# Reshaping a nanobody against a MoaD/ThiS family protein

The surface this nanobody covers on its target, a MoaD/ThiS family protein from Gammaproteobacteria, is a patch of strands with exposed nonpolar side chains, bordered by loops rich in charged residues.

Target sequence: MPKVKITSNLHRFFPILADDNLNLAGQSVSEVIQNIEKLAPGFTNYIMDERGAVRRHVVICIDEEFIVDRKNLSDKITEANTLYVFQALTGG

Starting nanobody: QVQLVESGGGLVQAGGSLRLSCAASGRTDSIYFMGWFRQAPGKERESVAAILWSSGSKHYADSVKGRFTISRDNSKNTVYLQMNSLKPEDTAVYYCAALARLSSSSSDYHMYWGQGTQVTVSS

Folding the sequences together gives this model.
């Protein structure tokens, strides 16, 4: 299962996501994000807009690359990868 | 922690150019990426461009692709945003941002912000 890293400002709303060993199943960004939602209900409200696309102030990376598909989140993920989901709002 | 100092904003006519710079200091060894965000009055803050510190991989918002170029100076912990072919729609406060780990052993990432620099593009 890929490792998942979330900006610390979201840990205040979703403490379960603060685990250094957070791993979630999925073969695409969208699948992993849906599994984050299952673990932490309400998470996608902070990350995605009403159309299901990534919000403009959210940055998503796989290892050392920005994702390409911000609309459908189809970028592929392997169990060797780390998914980074960062909400670029003020404060930490 | 990381401190960011921005410069280069101002007033420019449509079609013109500006170059923003942002210098990082403090615990810069834990930086994951640096980049630029902007916020116009009444609008949500949005990513403009970013560069991953280790790989040099770059991201641009669709609205600025082909017009803006992000670059870095490897020796100075500094990023630049070259903004060409500016449009009135580019008018905003531009913020430098850095995402860095709180410590080398932590998975916690914190976003650090500069003070913002105003860019105004007149028609």
């Amino acid at each position: 299962m890929p490792k998942v890293k979330i900006t610390s400002n979201l840990h205040r709303f979703f403490p379960i996501l603060a685990d250094d060993n957070l791993n979630l199943a999925g073969q695409s960004v969208s699948e992993v994000i849906q599994n984050i939602e299952k673990l932490a209900p309400g998470f996608t409200n902070y990350i995605m807009d009403e159309r299901g696309a990534v919000r403009r102030h959210v940055v998503i990376c796989i290892d050392e690359e920005f994702i390409v598909d911000r609309k459908n989140l189809s970028d592929k993920i392997t169990e060797a990868n780390t998914l980074y989901v960062f909400q670029a709002l003020t404060g930490g | 922690q990381v401190q960011l100092v921005e410069s280069g904003g101002g007033l420019v006519q449509a079609g013109g150019s500006l170059r923003l710079s942002c210098a990082a200091s403090g615990r810069t060894d834990s930086i994951y990426f640096m980049g630029w965000f902007r916020q116009a009055p009444g609008k949500e803050r949005e990513s403009v461009a970013a560069i991953l510190w280790s790989s040099g991989s770059k991201h641009y918002a669709d609205s600025v692709k082909g017009r803006f170029t992000i670059s870095r100076d490897n020796s100075k912990n500094t990023v630049y945003l070259q903004m060409n072919s500016l449009k009135p729609e580019d008018t905003a406060v531009y913020y430098c941002a850095a995402l860095a780990r709180l410590s080398s052993s932590s998975s916690d990432y914190h976003m650090y912000w500069g003070q913002g620099t105003q860019v105004t593009v007149s028609s």

Numbering runs sequentially along each chain, without an antibody scheme. All structures and binding changes here come from computation, with no measurement to confirm them. Each design is compared with the parent sequence, the best so far. Replacements are always in the nanobody, and the residues they touch belong to the target.

## Leucine 52 to lysine, serine 104 to glycine

What happens when lysine replaces Leu52 and glycine replaces Ser104? In CDR2, Leu52 rests against the target's Cys61, Glu64, Glu65 and Phe66, while Ser104 in CDR3 has no stable partner.

This design is expected to be a much weaker binder. It has no reliable modelled pose, so the cause is uncertain, though a charge may sit poorly against Cys61 and Phe66.

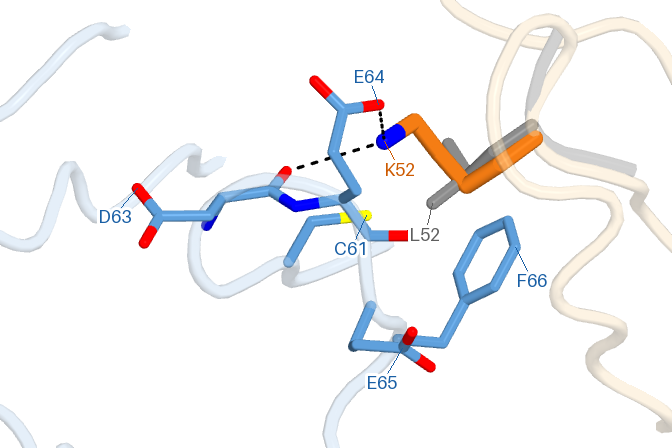
Leucine 52 to lysine near Cys61 and Asp63 through Phe66, with the old side chain gray, the new one orange and target residues blue. The close-ups each come from a single predicted structure, whose polar contacts are dashed; some don't hold up in repeat predictions, and the text doesn't count them.

## Leucine 52 to methionine

How does methionine fare in that same nook between Cys61 and Phe66?

It is predicted to strengthen binding, and it enters the parent sequence. Met52 keeps leucine's partners, and the nanobody's Phe33 now reaches Phe66, although a salt bridge to the target's Arg55 and hydrogen bonds to its Ser8 disappear. A flexible, unbranched nonpolar chain may simply fit better.

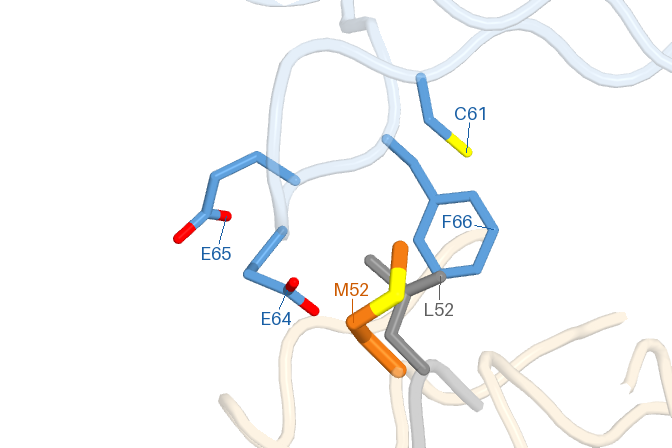
Leucine 52 to methionine beside Cys61, Glu64, Glu65 and Phe66.

## Tyrosine 109 and methionine 111 to asparagine

Can two asparagines stand in for these CDR3 residues? Tyr109 lies on the target's Tyr84 and Phe86, and Met111 on Ala88.

Predicted affinity hardly moves, and the parent sequence stays. Asn109 only grazes Phe86, and Asn111 only grazes Leu89. New contacts may compensate: the nanobody's Phe33 meets Cys61, and its Arg101 pairs with Glu64.

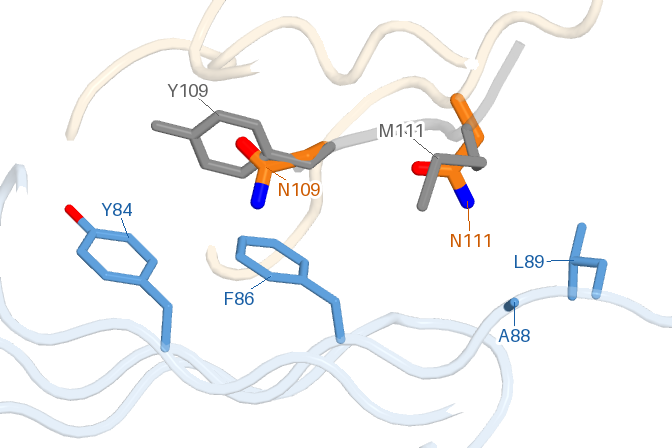
Asparagine replacements at 109 and 111 near Tyr84, Phe86, Ala88 and Leu89.

## Tyrosine 32 to serine, serine 54 to glycine

What if both side chains shrink? Tyr32 in CDR1 covers the target's Cys61, Tyr84 and Phe86 and hydrogen-bonds to the Asp63 backbone. Ser54 in CDR2 hydrogen-bonds to Glu64.

The pair is expected to reduce affinity and is dropped. Ser32 makes no lasting contact, and Gly54 just brushes Glu64. Uncovering the target's aromatic rings is a plausible cost.

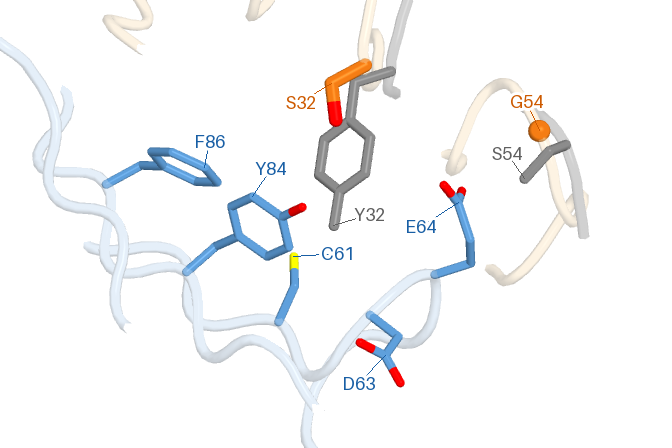
Tyrosine 32 to serine and serine 54 to glycine near Cys61, Asp63, Glu64, Tyr84 and Phe86.

## Phenylalanine 33 to methionine, lysine 58 to leucine

How do methionine and leucine compare with these residues? Phe33 in CDR1 sits against the target's Val59, Phe66 and Phe86, while Lys58 in CDR2 skims Phe66.

A weaker binder is expected, so neither is kept. Both retain the old partners, but the nanobody's Tyr32 loses Cys61. A flat ring may suit the space between two target phenylalanines better, though Leu58 could also contribute.

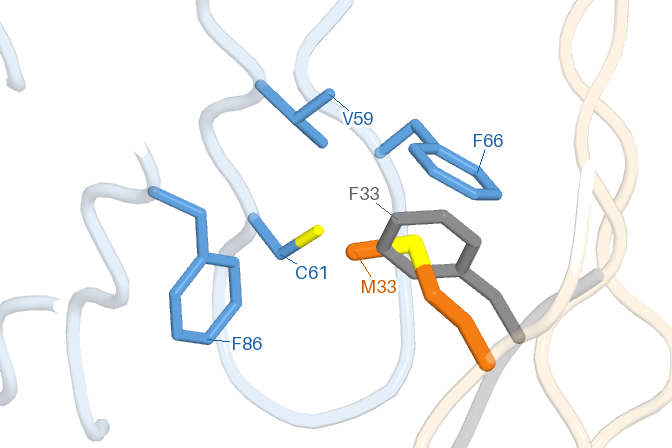
Phenylalanine 33 to methionine among Val59, Cys61, Phe66 and Phe86.

## Methionine 111 to isoleucine

Does branching matter where Met111 meets the target's Ala88?

Binding is predicted to stay about level, and methionine remains. Ile111 also packs only on Ala88, apparently offering nothing new.

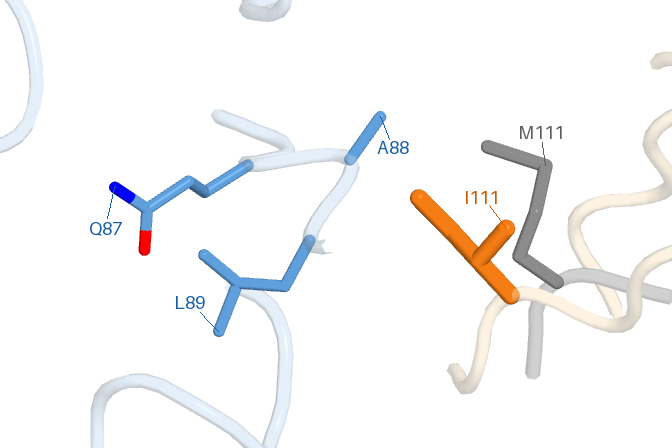
Methionine 111 to isoleucine beside Gln87, Ala88 and Leu89.

## Tyrosine 32 to lysine, leucine 99 to valine

What do lysine at 32 and valine at 99 bring? Tyr32 spans the target's Cys61, Asp63, Tyr84 and Phe86, and Leu99 in CDR3 touches Phe86.

Together they are expected to enhance affinity, and both join the parent sequence. Lys32 gives up Cys61 but keeps the other contacts and adds a salt bridge to Glu64. Val99 still touches Phe86, and the nanobody's Ser107 and Asp108 gain polar links to Lys5. Lysine plausibly suits this border, laying its carbon chain on the rings and its charge by the acidic loop, but its share of the gain is unknown.

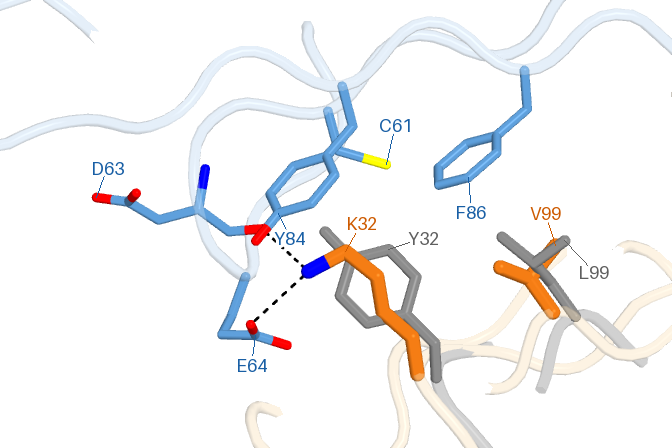
Tyrosine 32 to lysine and leucine 99 to valine near Cys61, Asp63, Glu64, Tyr84 and Phe86.

## Lysine 32 to tyrosine, phenylalanine 33 to glutamine

What follows if tyrosine returns with glutamine beside it? Lys32 pairs with the target's Glu64, while Phe33 contacts Val59, Cys61, Phe66 and Phe86.

The combination is predicted to weaken binding sharply and is discarded. Salt bridges to Glu64 and Lys5 vanish, and Gln33 reaches only the two phenylalanines. A polar amide on this greasy patch probably compounds the lost charge pairing.

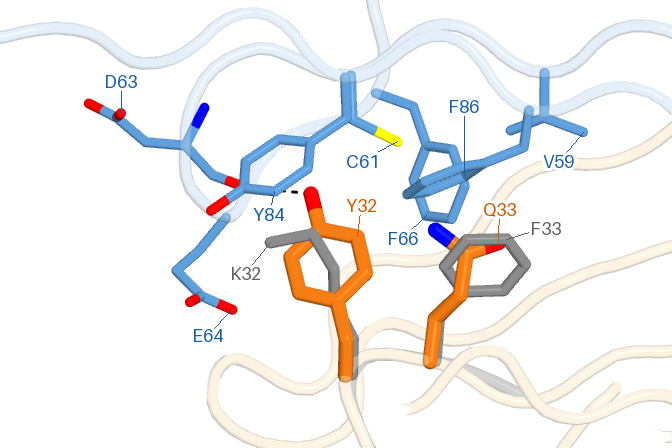
Lysine 32 to tyrosine and phenylalanine 33 to glutamine near Val59, Cys61, Glu64, Phe66 and Phe86.

## Serine 57 to asparagine

How does asparagine compare with Ser57, which hydrogen-bonds to the target's Glu65 from CDR2?

Expected affinity is much the same, so serine stays. Asn57 holds Glu65 and adds a bond to the Phe66 backbone, perhaps offset by the nanobody's Asp108 losing its salt bridge to Lys5.

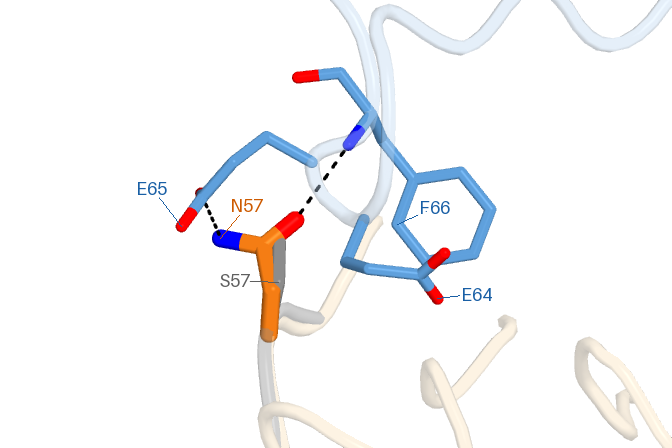
Serine 57 to asparagine beside Glu64, Glu65 and Phe66.

## Serine 55 to glycine

What is the hydrogen bond from Ser55 in CDR2 to the target's Glu64 backbone worth?

Glycine is predicted to leave binding essentially unchanged and is not adopted. It has no persistent contact, suggesting the bond adds little over one to water.

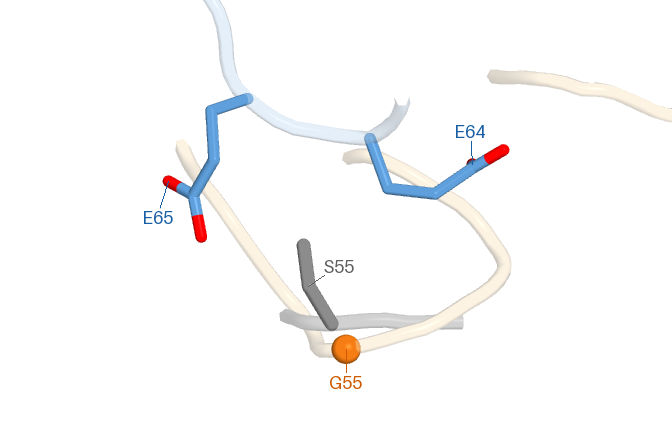
Serine 55 to glycine beside Glu64 and Glu65.

## Isoleucine 51 to threonine

Does polarity matter at Ile51, a CDR2 residue that scarcely meets the target's Phe66?

An equally strong binder is expected, and isoleucine stays. Thr51 is just as marginal, and new packing of the nanobody's Ser55 on Glu64 seems to count for little.

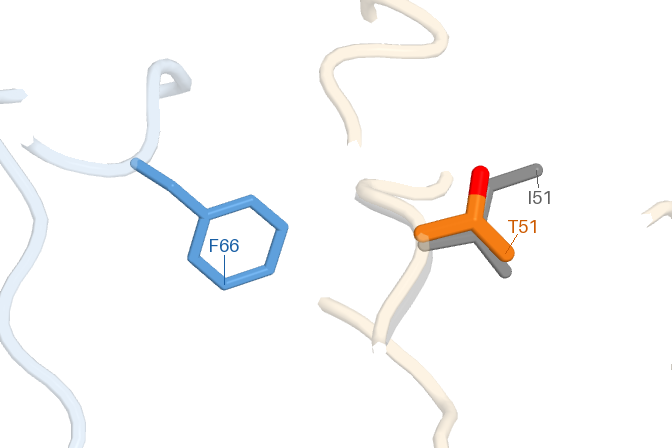
Isoleucine 51 to threonine near Phe66.

## Serine 54 to glycine

What happens when Ser54, which hydrogen-bonds to the target's Glu64, becomes glycine on its own?

No clear change is predicted, and serine is retained. Gly54 loses the bond, which points to Ser32 as the likelier problem in the earlier pair, although the parent sequence has since changed.

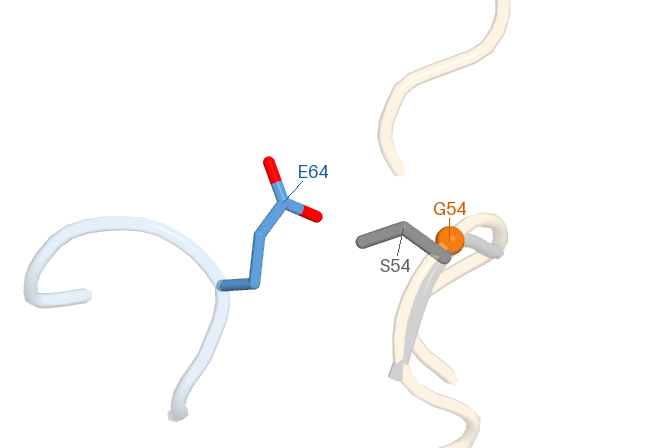
Serine 54 to glycine near Glu64.

## Histidine 110 to glutamate, methionine 111 to phenylalanine

How does CDR3 take an acid and a ring? His110 lightly touches the target's Ser8, and Met111 rests on Ala88.

This design is expected to be a stronger binder and becomes the parent sequence. Glu110 has no steady partner, whereas Phe111 spreads across Thr7, Phe86, Gln87 and Ala88. That broader packing is the likely reason, though neither replacement is tested alone.

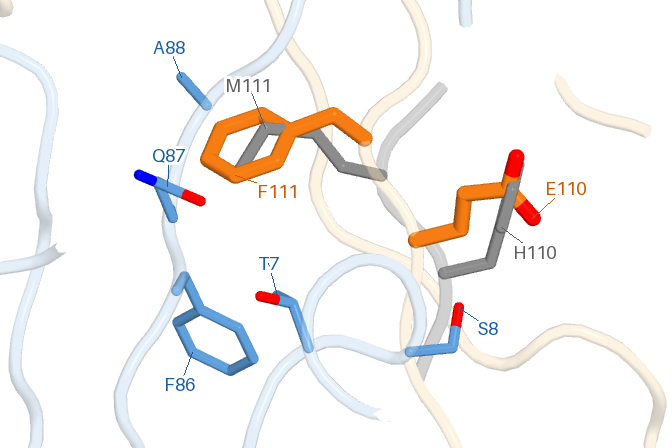
Histidine 110 to glutamate and methionine 111 to phenylalanine near Thr7, Ser8, Phe86, Gln87 and Ala88.

## Lysine 58 to threonine

Does a shorter, neutral residue matter where Lys58 skims the target's Phe66?

Predicted binding holds steady, and lysine remains. Thr58 makes the same faint contact, consistent with a peripheral position.

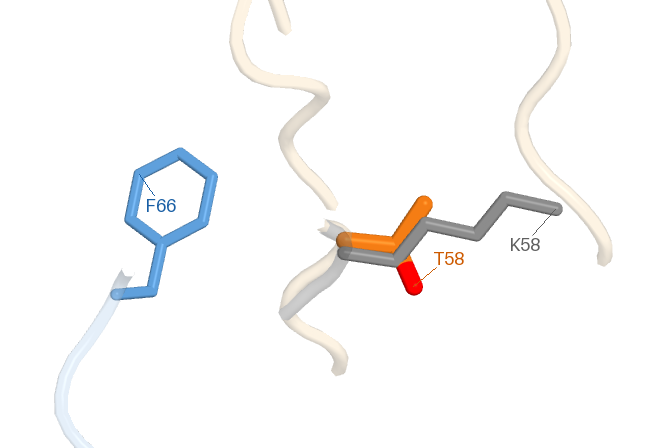
Lysine 58 to threonine near Phe66.

## Serine 57 to aspartate

What does an acid do at Ser57, now hydrogen-bonded to the target's Glu65 and the Phe66 backbone?

It is expected to neither enhance nor reduce affinity, and is set aside. Asp57 loses the bond to Glu65 but keeps the backbone bond and packs on both residues, which may balance out.

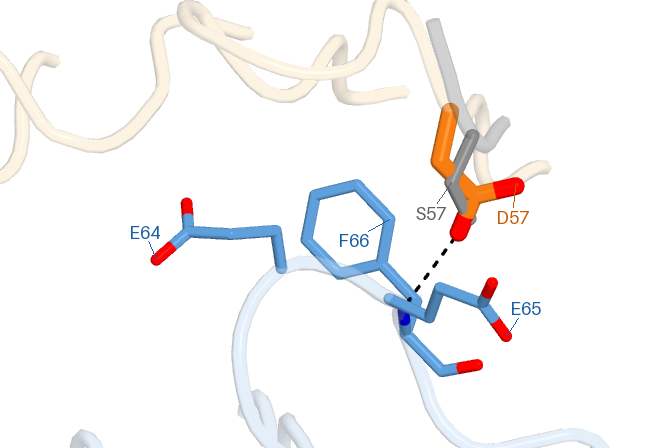
Serine 57 to aspartate beside Glu64, Glu65 and Phe66.

## Serine 57 to asparagine, lysine 58 to threonine

What do these replacements do together, where Ser57 bonds to the target's Glu65 and Phe66 and Lys58 grazes Phe66?

The prediction is for similar binding, so the parent sequence stands. Both reproduce the old contacts, and the nanobody's Ser47 loses one bond to the Arg56 backbone at no evident cost.

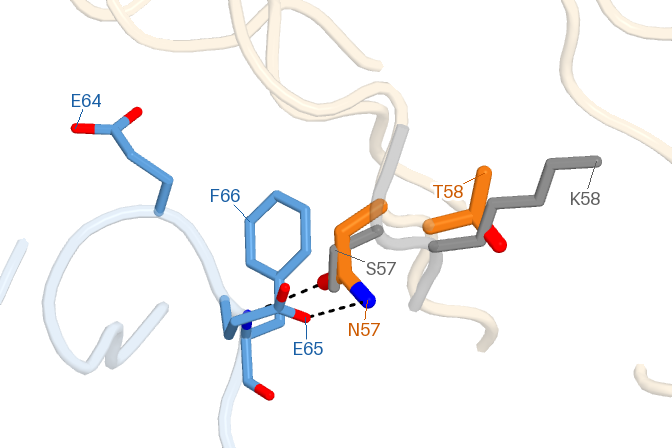
Serine 57 to asparagine and lysine 58 to threonine near Glu64, Glu65 and Phe66.

## Tyrosine 109 to tryptophan, phenylalanine 111 to glycine

What if one ring grows and another goes? Tyr109 lies on the target's Tyr84 and Phe86, and Phe111 covers Thr7 and Phe86 through Ala88.

These replacements are predicted to weaken binding and are left behind. Trp109 keeps its packing and gains a backbone bond to Ser8, but Gly111 holds nothing, and the nanobody's Ser107 and Asp108 lose links to Lys5. The missing ring is a likely contributor.

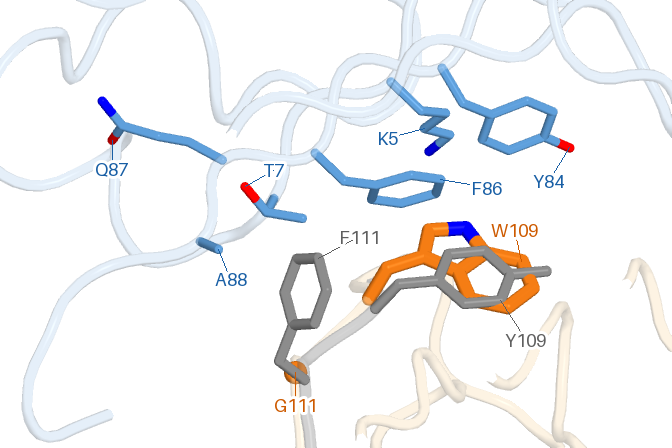
Tyrosine 109 to tryptophan and phenylalanine 111 to glycine near Lys5, Thr7, Tyr84, Phe86 and Ala88.

## Serine 55 to phenylalanine, phenylalanine 111 to tyrosine

How do larger side chains fare here? Ser55 touches the target's Glu64 and bonds to its backbone, while Phe111 spans Thr7 and Phe86 through Ala88.

Affinity is expected to be about equal, and neither carries forward. Phe55 packs on Glu64 without the bond. Tyr111 keeps all of phenylalanine's partners, suggesting either ring serves.

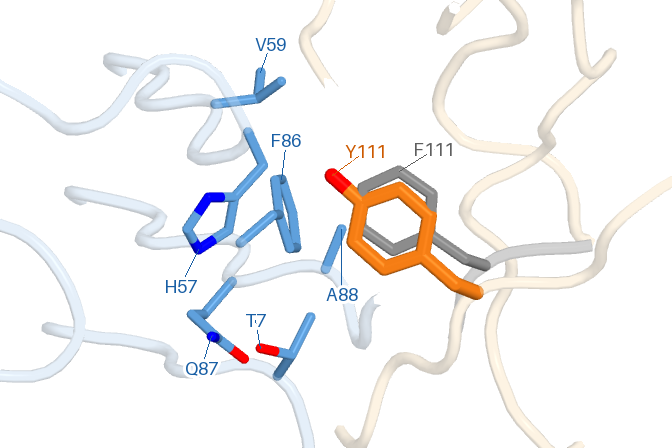
Phenylalanine 111 to tyrosine near Thr7, Phe86, Gln87 and Ala88.

## What this target wants from a binder

The best design carries Lys32, Met52, Val99, Glu110 and Phe111. It is expected to be a much stronger binder than the starting nanobody, with a confidently modelled interface.

Final nanobody: QVQLVESGGGLVQAGGSLRLSCAASGRTDSIKFMGWFRQAPGKERESVAAIMWSSGSKHYADSVKGRFTISRDNSKNTVYLQMNSLKPEDTAVYYCAAVARLSSSSSDYEFYWGQGTQVTVSS

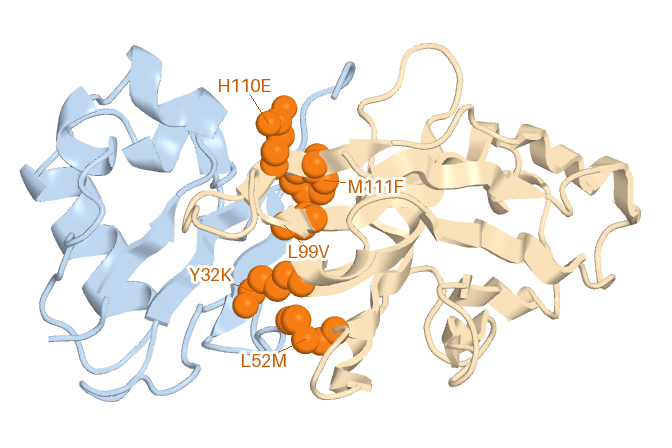
The final complex, with the target pale blue, the nanobody pale orange and side chains that differ from the start as orange spheres.

The predictions favor nonpolar cover for the target's Val59, Cys61, Phe66 and Phe86. On the nanobody, that means phenylalanine at 33, methionine at 52 and an aromatic ring at 111 that also reaches Thr7, Gln87 and Ala88. At 32 they favor lysine, introduced with Val99, which can both lie on the target's rings and pair with its Glu64. Framework residues 44, 46 and 47 hold the target's Arg56 and His57 but are never varied. Nanobody positions 51, 54, 55, 57 and 58 look tolerant, with single hydrogen bonds mattering little.

The predictions disfavor designs with lysine at 52, glutamine or methionine at 33, serine at 32 or glycine at 111. Each comes with a second replacement, so these cautions are inferences.